# Side-chain preferences at an antibody interface with a TusA family protein

A surface that mixes exposed hydrophobic side chains with charged groups and loop backbone poses a difficult chemical problem: a binder must cover the nonpolar parts without burying polar atoms unpartnered. The target here, a sulfurtransferase TusA family protein from Thermoproteaceae, presents such a surface across its helices and loops, and the binder is an antibody Fv. All structures and outcomes are computed, so statements about binding describe modelled interfaces that no experiment has tested.

Target sequence: MRIVARYSFSRDDSCHKMGLRHPAYILMEHLQRLAPGEAVEAATDDADWALTIETIAKAAGFKVEKRAEGPVAVLLIQKIL

Starting design: VH: QVQLQESGPGLVKPSETLSLTCTVSGFSVSSGDKHWVRQAPGKGLEWLGVIGSDGRTYYNTPFTSRLTISVDTSKNQFSLKLSSVTAADTAVYYCARSARGVIEHWGQGTLVTVSS VL: EIVLTQSPDFQSVTPKEKVTITCRASQSIIFFLHWYQQKPDQSPKLLIKHALIRLSGIPSRFSGSGSGTDFTLTINSLEAEDAATYYCQQEALLPLTFGQGTKLEIK

Backbone model:
Amino acid sequence: MRIVARYSFSRDDSCHKMGLRHPAYILMEHLQRLAPGEAVEAATDDADWALTIETIAKAAGFKVEKRAEGPVAVLLIQKIL
Amino acid sequence: QVQLQESGPGLVKPSETLSLTCTVSGFSVSSGDKHWVRQAPGKGLEWLGVIGSDGRTYYNTPFTSRLTISVDTSKNQFSLKLSSVTAADTAVYYCARSARGVIEHWGQGTLVTVSS
Amino acid sequence: EIVLTQSPDFQSVTPKEKVTITCRASQSIIFFLHWYQQKPDQSPKLLIKHALIRLSGIPSRFSGSGSGTDFTLTINSLEAEDAATYYCQQEALLPLTFGQGTKLEIK
Repeated sequence: MRIVARYSFSRDDSCHKMGLRHPAYILMEHLQRLAPGEAVEAATDDADWALTIETIAKAAGFKVEKRAEGPVAVLLIQKIL
Repeated sequence: QVQLQESGPGLVKPSETLSLTCTVSGFSVSSGDKHWVRQAPGKGLEWLGVIGSDGRTYYNTPFTSRLTISVDTSKNQFSLKLSSVTAADTAVYYCARSARGVIEHWGQGTLVTVSS
Repeated sequence: EIVLTQSPDFQSVTPKEKVTITCRASQSIIFFLHWYQQKPDQSPKLLIKHALIRLSGIPSRFSGSGSGTDFTLTINSLEAEDAATYYCQQEALLPLTFGQGTKLEIK
């Protein structure tokens, strides 16, 4: 397993970072480019974004592992096949 | 619990400024994104604009010259001013809050009628 | 600006039937589409966020699907209380936009 990128963002991100400029959107686009054995890591204190990313990634066939570092959720999202 | 409540005059004369206040409880008004949305009688939802946690604003194109959204952190409120109103501005006005671009919490709405 | 087009505009439905409402975006919004229910004289209520995620307290008969430009809200066994207007809304680009709405009535 090889982590090829790390993304971090907070629940207080501004409105001009909504949509396609927000790190969560960039992360979701990056998942589509992962090769088998590659992974990305996401860190956020935004519980709703963490759930959203986990739900979408699992539905798209990625393996998702998560841990907590205080108030921050850390998601490891790996392409297996 | 996050709660939002609109307040302001229900009747505004044409050419005057519509002014509404949204009182927020359960969170600081300085956090998240604060929105105004309206709905003309019998019509769909129309997004007016937003003020972010950093104080930056974005107004929907038809309103860029007439709309001001501002925050008063001391009162835990944010507000809408819409200048030069006409009968076309008659609508139910909602304040709302989002944390991630998803508008989850809505006020109850307040009807504003623009009439002589 | 992203235009959301819902279909149908209006539907009269029988209880227990499956109802499908669609929302088409004028360009890809990935998963950044939300569904709201609005009953007469009430504020909108969020049902589904990010195309797929049902909010806590929303009945399991509601589900969302789709990505990219084509999205669907499904009510698998319609209840009388589901008579309402349904809106999709996108968060991918400012300005935020809503679909024109789909009104469901009970036969």

Numbering is sequential along each chain and follows no antibody scheme. Binder residues are labelled heavy or light, and unlabelled residues belong to the target. Each design is made from, and compared with, the best so far, called the working design.

In the starting model, heavy R100 forms a salt bridge with target D46, and light K49 forms another with D48. Light F31, light F32, light H50 and light I53 cover helical residues, while heavy D33 meets C15 and light L94 meets M18.

## The light-chain aromatics and the acidic patch

Light F32Y, in CDR-L1, gives a poorer predicted binder. The phenylalanine rests against target Y25, whereas the tyrosine design has no reliably modelled binding mode. Only a hydroxyl is added, which suggests that this environment accommodates a polar ring tip badly.

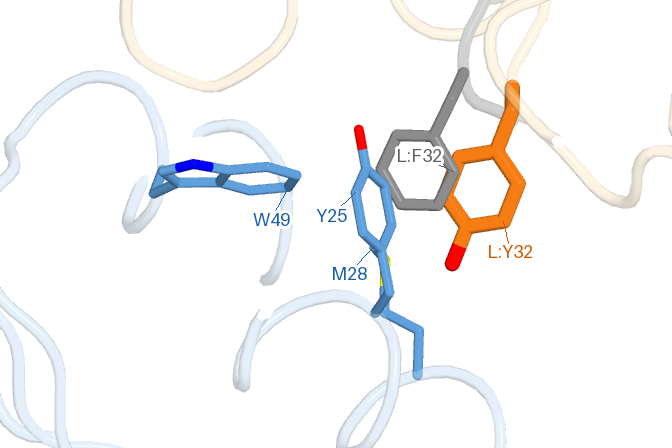
Light F32Y is shown near target Y25, M28 and W49, with the old side chain gray, the new one orange and target residues blue. Here and below, any dashes link polar atoms that lie close in one sampled model; the description keeps to bonds found in a majority of the models.

Predicted affinity is also lower when heavy D33L is combined with light I53Y and light A92Q. Originally the CDR-H1 aspartate lies against C15, the CDR-L2 isoleucine covers T52 and T55, and the CDR-L3 alanine grazes L20 and Y25. The substitutions remove a charge and add bulk, but the resulting complex is too uncertain to show which matters.

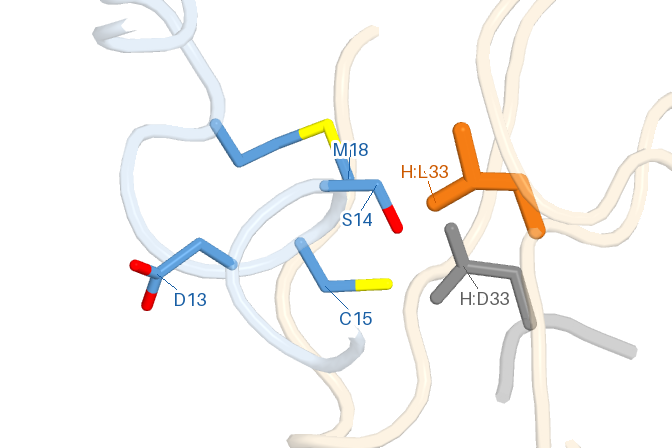
Heavy D33L appears beside target D13, S14, C15 and M18.

Pairing light F31V with light F32Y lowers predicted affinity. These adjacent phenylalanines contact I56 and Y25 respectively, spanning two helical stretches of the target. With one ring removed and the other made more polar, the antibody can no longer be placed with confidence.

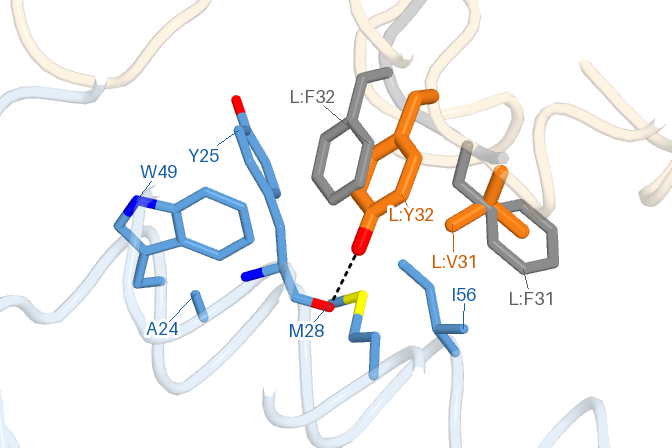
Light F31V and light F32Y are drawn with target A24, Y25, M28, W49 and I56.

Heavy R100Y, in CDR-H3, leaves predicted affinity about the same. The arginine lies along D46, D48 and W49. Tyrosine gives up the salt bridge to D46 but packs against R11, D46 and W49 and hydrogen-bonds to R11. Elsewhere, light I30 reaches Q32 and light F32 reaches M28. Gains and losses appear to balance, and the arginine is retained.

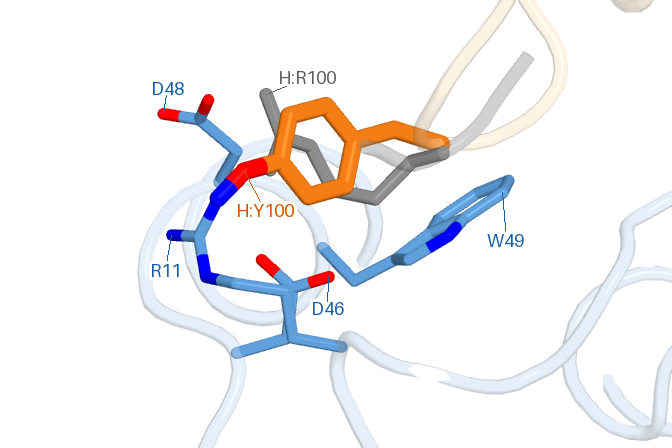
Heavy R100Y is shown among target R11, D46, D48 and W49.

With light F31V alone, the antibody is a poorer predicted binder. No dependable pose emerges, but a plausible explanation is that the short, branched valine cannot cover I56 as the phenylalanine does.

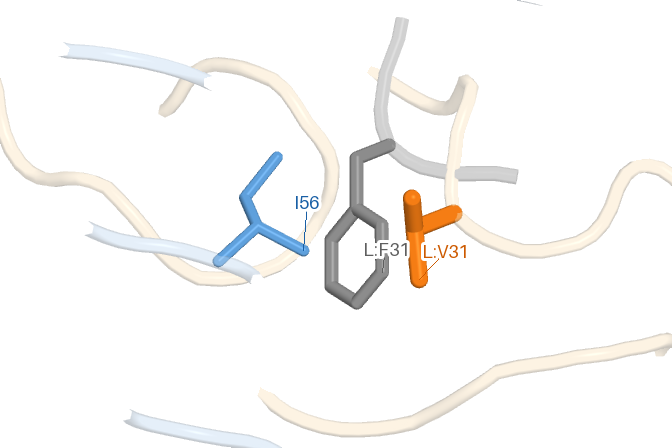
Light F31V is drawn beside target I56.

## CDR-H3 and its neighboring loops

The design carrying heavy G52Y and heavy G101I has lower predicted affinity. The first glycine, in CDR-H2, only brushes C15, and the second, in CDR-H3, makes no consistent target contact. Large side chains could crowd these loops or restrict their backbones, although the new pose is too uncertain to confirm either effect.

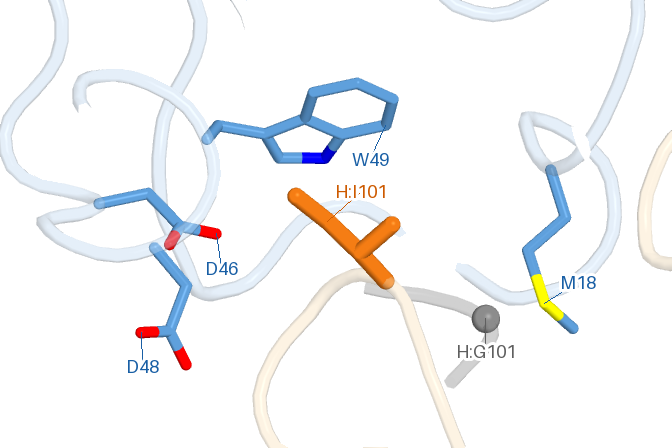
Heavy G101I is laid onto the earlier pose, near target M18, D46, D48 and W49.

Together, heavy D54N, heavy A99Y and light E91I make a poorer predicted binder. None of the original residues, in CDR-H2, CDR-H3 and CDR-L3 respectively, touches the target steadily, and the variant cannot be positioned reliably. The contacts do not explain this result, and the start remains the working design.

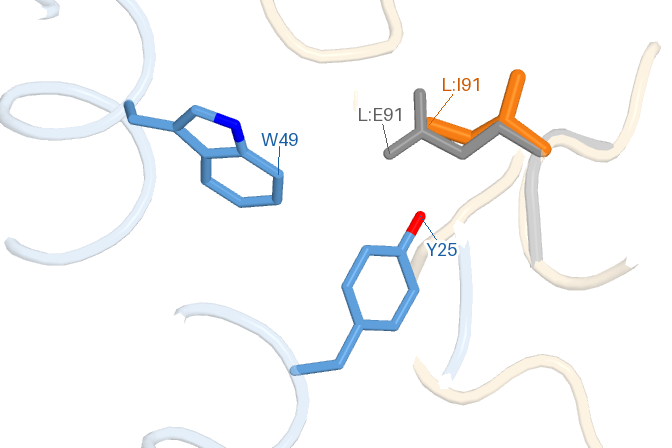
Light E91I is superimposed on the earlier pose, beside target Y25 and W49.

Heavy G101W with light I30H and light F31Y yields far higher predicted affinity. The tryptophan packs against S14, C15 and the stretch from L20 to P23, and hydrogen-bonds to the S14 backbone. Light H30, replacing an isoleucine with no stable contact, lies against Y25 and M28 and hydrogen-bonds to E29. Light Y31 keeps the I56 contact, adds M28, A59 and A60, and hydrogen-bonds to the backbone of both alanines. Each new ring thus offers both a packing face and a polar group. Heavy D33 also gains contact with S14 and a bond to the C15 backbone, while heavy Y58 meets L20. All three substitutions enter the working design, though this comparison cannot separate their effects.

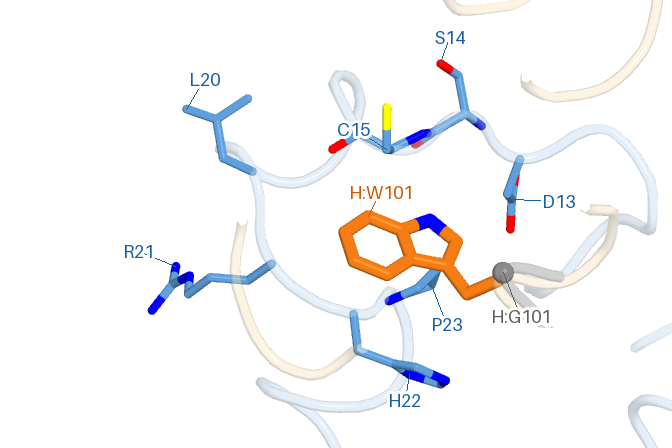
Heavy G101W is shown with target D13 to C15 and L20 to P23.

The reversion heavy W101G produces a better predicted binder and is carried forward. The tryptophan's extensive packing disappears, as does the contact of heavy V50 with C15. In exchange, the glycine backbone hydrogen-bonds to H22 and light A92 settles against Y25, perhaps because the loops can now seat more closely. The working design differs from the start only by light I30H and light F31Y, so that pair accounts for the predicted gain so far. The tryptophan, despite its many contacts, is a net cost beside them.

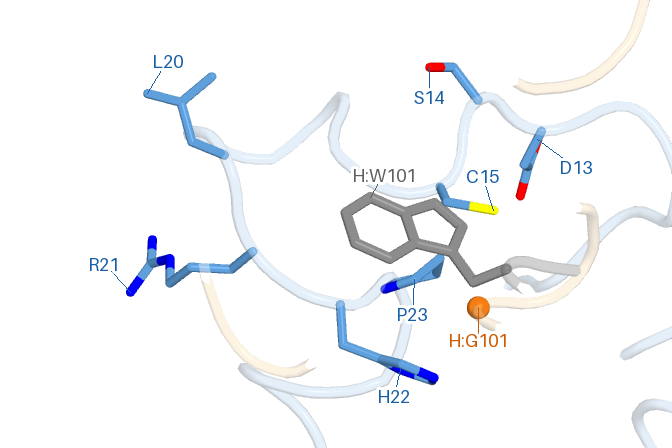
Heavy W101G appears alongside target D13 to C15 and L20 to P23.

Predicted affinity is far lower with heavy G101K. Lysine touches H22 but loses the backbone hydrogen bond to it, and light L93 leaves Y25. Losing that bond while bringing a charge into a confined space may explain the size of the penalty.

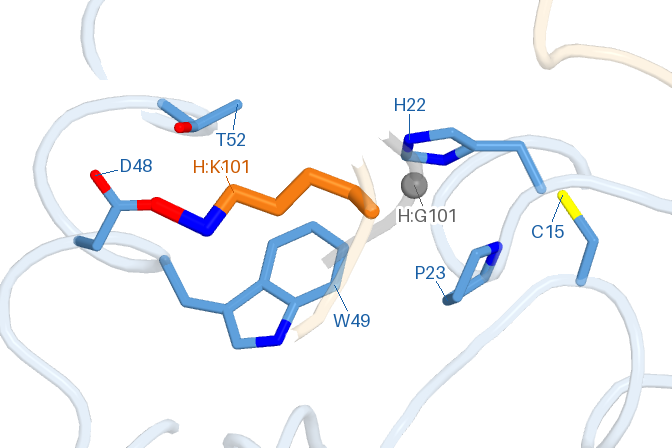
Heavy G101K is drawn with target C15, H22, P23, D48, W49 and T52.

A design combining heavy Y58H, heavy G101S and heavy I103F is a poorer predicted binder. The CDR-H2 histidine preserves the tyrosine's contact with L20, and heavy position 103 has no persistent contact either way. Serine bonds to the C15 backbone in place of glycine's bond to H22. Although heavy S53 gains a hydrogen bond to K17, heavy D33 loses its S14 packing and C15 backbone bond, and light L93 loses Y25. Even a small side chain at heavy 101 may disturb this network, but the serine is not tested alone.

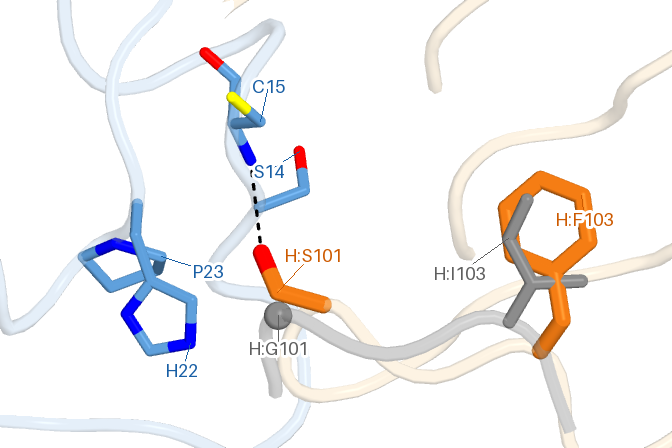
Heavy G101S and heavy I103F are shown with target S14, C15, H22 and P23.

## CDR-H3 and CDR-L3 along the target loops

When heavy R100S accompanies light L94V, predicted affinity is higher. In the working design, the arginine forms salt bridges with both D46 and D48 but also sits close to the positive charge of R11. Serine hydrogen-bonds to D46, retains the W49 contact and pairs its backbone with that of R11. In CDR-L3, valine preserves the leucine's packing and backbone bond with L20 and adds C15. Further contacts form between heavy R56 and the H16 backbone, light I53 and L51, and light E91 and H22. Relief of charge repulsion and a closer hydrophobic fit could each contribute, and both substitutions are kept.

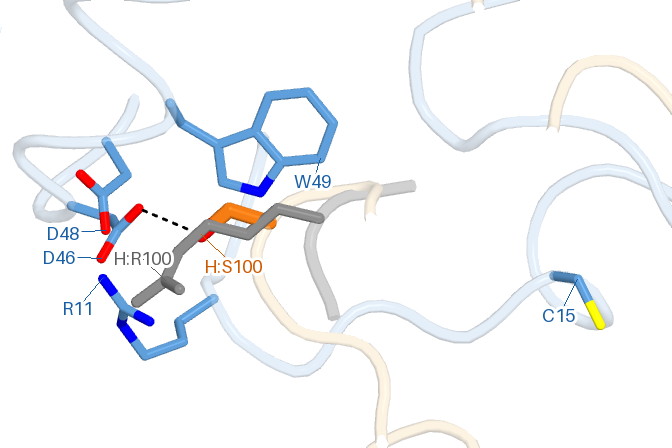
Heavy R100S is shown among target R11, C15, D46, D48 and W49.

Light L93M leaves predicted affinity essentially unchanged. Leucine and methionine both lie against R21 and Y25, suggesting that either nonpolar chain serves at this CDR-L3 position. The working design keeps leucine.

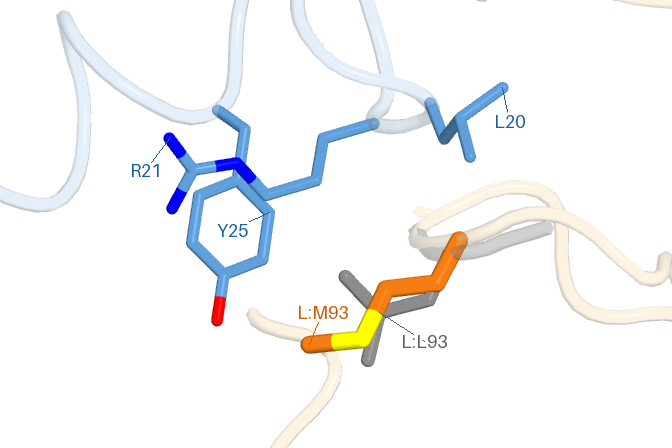
Light L93M appears beside target L20, R21 and Y25.

Heavy S31R, heavy S100Y and light F32R together give a far poorer predicted binder. Beforehand, heavy S31 in CDR-H1 touches D12, heavy S100 bonds to R11 and D46, and light F32 nestles among H22, A24, Y25 and M28. The variant has no trustworthy pose. A charge in the phenylalanine's largely nonpolar surroundings is a likely liability, although enlarging either serine may also matter.

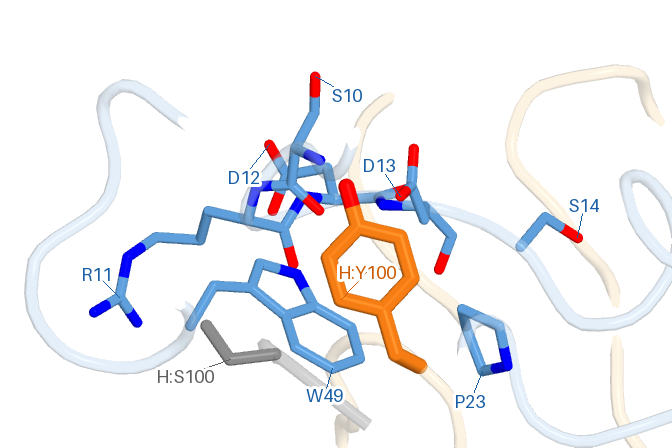
Heavy S100Y is overlaid on the earlier pose, near target S10 to S14, P23 and W49.

Combining heavy G101I with light L93V lowers predicted affinity sharply. Isoleucine contacts H22 and W49 but lacks glycine's backbone bond, while the shorter valine loses Y25 and only skims L20 and R21. Heavy S31 also parts from D12, and heavy D33 loses its S14 packing and C15 backbone bond. The new nonpolar contact seems unable to repay losses spread across both chains.

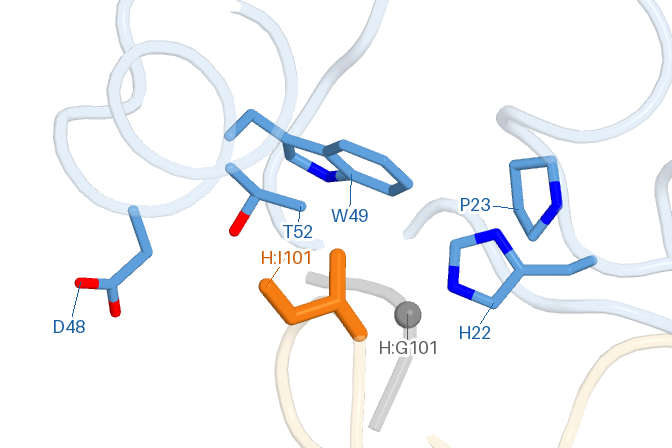
Heavy G101I is drawn with target H22, P23, D48, W49 and T52.

## CDR-L1 on the helical face

Light H30W makes a far poorer predicted binder. Histidine lies against Y25, M28 and Q32 while hydrogen-bonding to E29. Tryptophan keeps M28 and Q32 and reaches I56, but gives up Y25 and E29. The pose shifts, bringing light H50 onto I56 and separating heavy R56 from H16 and heavy Y58 from L20. The larger ring apparently fits only at the expense of distant heavy-chain contacts.

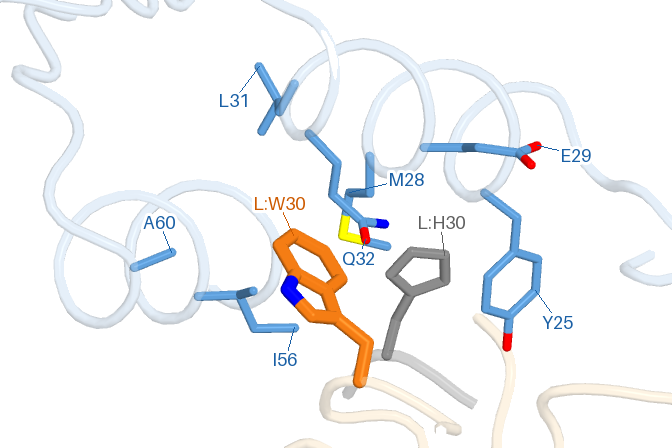
Light H30W is shown with target Y25, M28, E29, Q32 and I56.

With light H30N and light K49N, predicted affinity is much lower. The asparagine in CDR-L1 makes only glancing contact with M28, E29 and Q32. The other, in the framework, forfeits the lysine's salt bridge to D48 and scarcely reaches T52. The antibody again moves: heavy D33 and heavy S53 find backbone bonds to H16 and D12 respectively, but heavy S31 loses D12 and heavy R56 loses H16. Either the missing ring or the missing charge could be responsible.

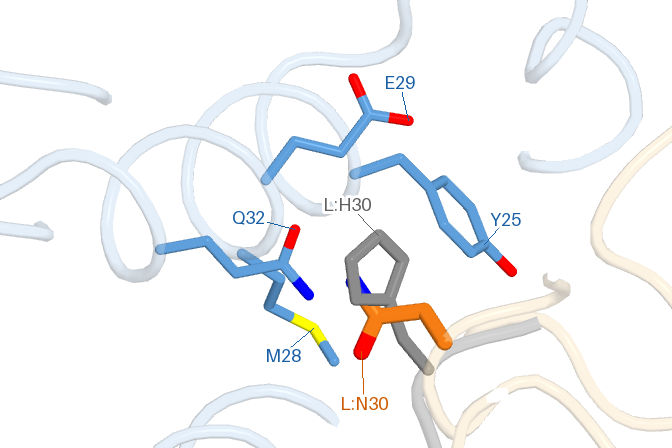
Light H30N appears with target Y25, M28, E29 and Q32.

## The interface as a whole

The best design overall carries heavy R100S, light I30H, light F31Y and light L94V. It is a far better predicted binder than the start, and its interface is modelled with confidence.

Final design: VH: QVQLQESGPGLVKPSETLSLTCTVSGFSVSSGDKHWVRQAPGKGLEWLGVIGSDGRTYYNTPFTSRLTISVDTSKNQFSLKLSSVTAADTAVYYCARSASGVIEHWGQGTLVTVSS VL: EIVLTQSPDFQSVTPKEKVTITCRASQSIHYFLHWYQQKPDQSPKLLIKHALIRLSGIPSRFSGSGSGTDFTLTINSLEAEDAATYYCQQEALVPLTFGQGTKLEIK

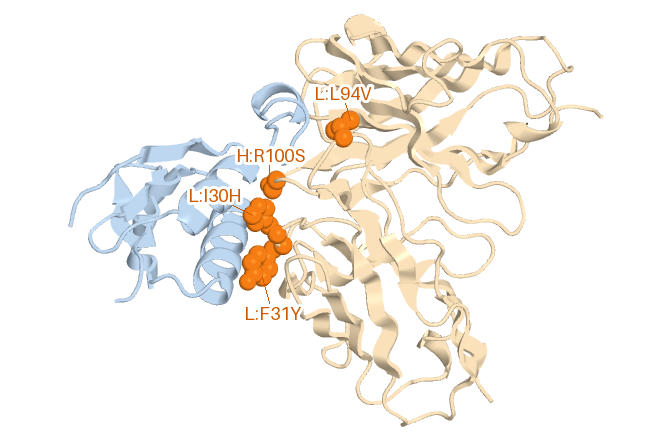
The whole final complex is shown with the target pale blue, the binder pale orange and the side chains that differ from the start as orange spheres.

On the target's helices, the predictions favor a row of rings from CDR-L1. The clearest gain comes jointly from light H30 and light Y31, which pack around M28 while hydrogen-bonding to E29 and to the backbone of A59 and A60. Light F32 supplies a nonpolar ring beside Y25, light I53 covers L51, T52 and T55, and light K49 offers a positive partner for D48.

Around the target loops, the predictions favor compact residues and backbone hydrogen bonds: glycine at heavy 101 against H22 and, as a pair, serine at heavy 100 near R11 and D46 with valine at light 94 against C15 and L20. Heavy D33 bonds to S14 and C15, heavy R97 pairs with D12, and light 93 accepts leucine or methionine.

Single substitutions argue against tryptophan at light 30, valine at light 31, tyrosine at light 32, and lysine or tryptophan at heavy 101. More generally, the models disfavor added bulk that gains local packing but displaces the hydrogen bonds holding both chains against the target.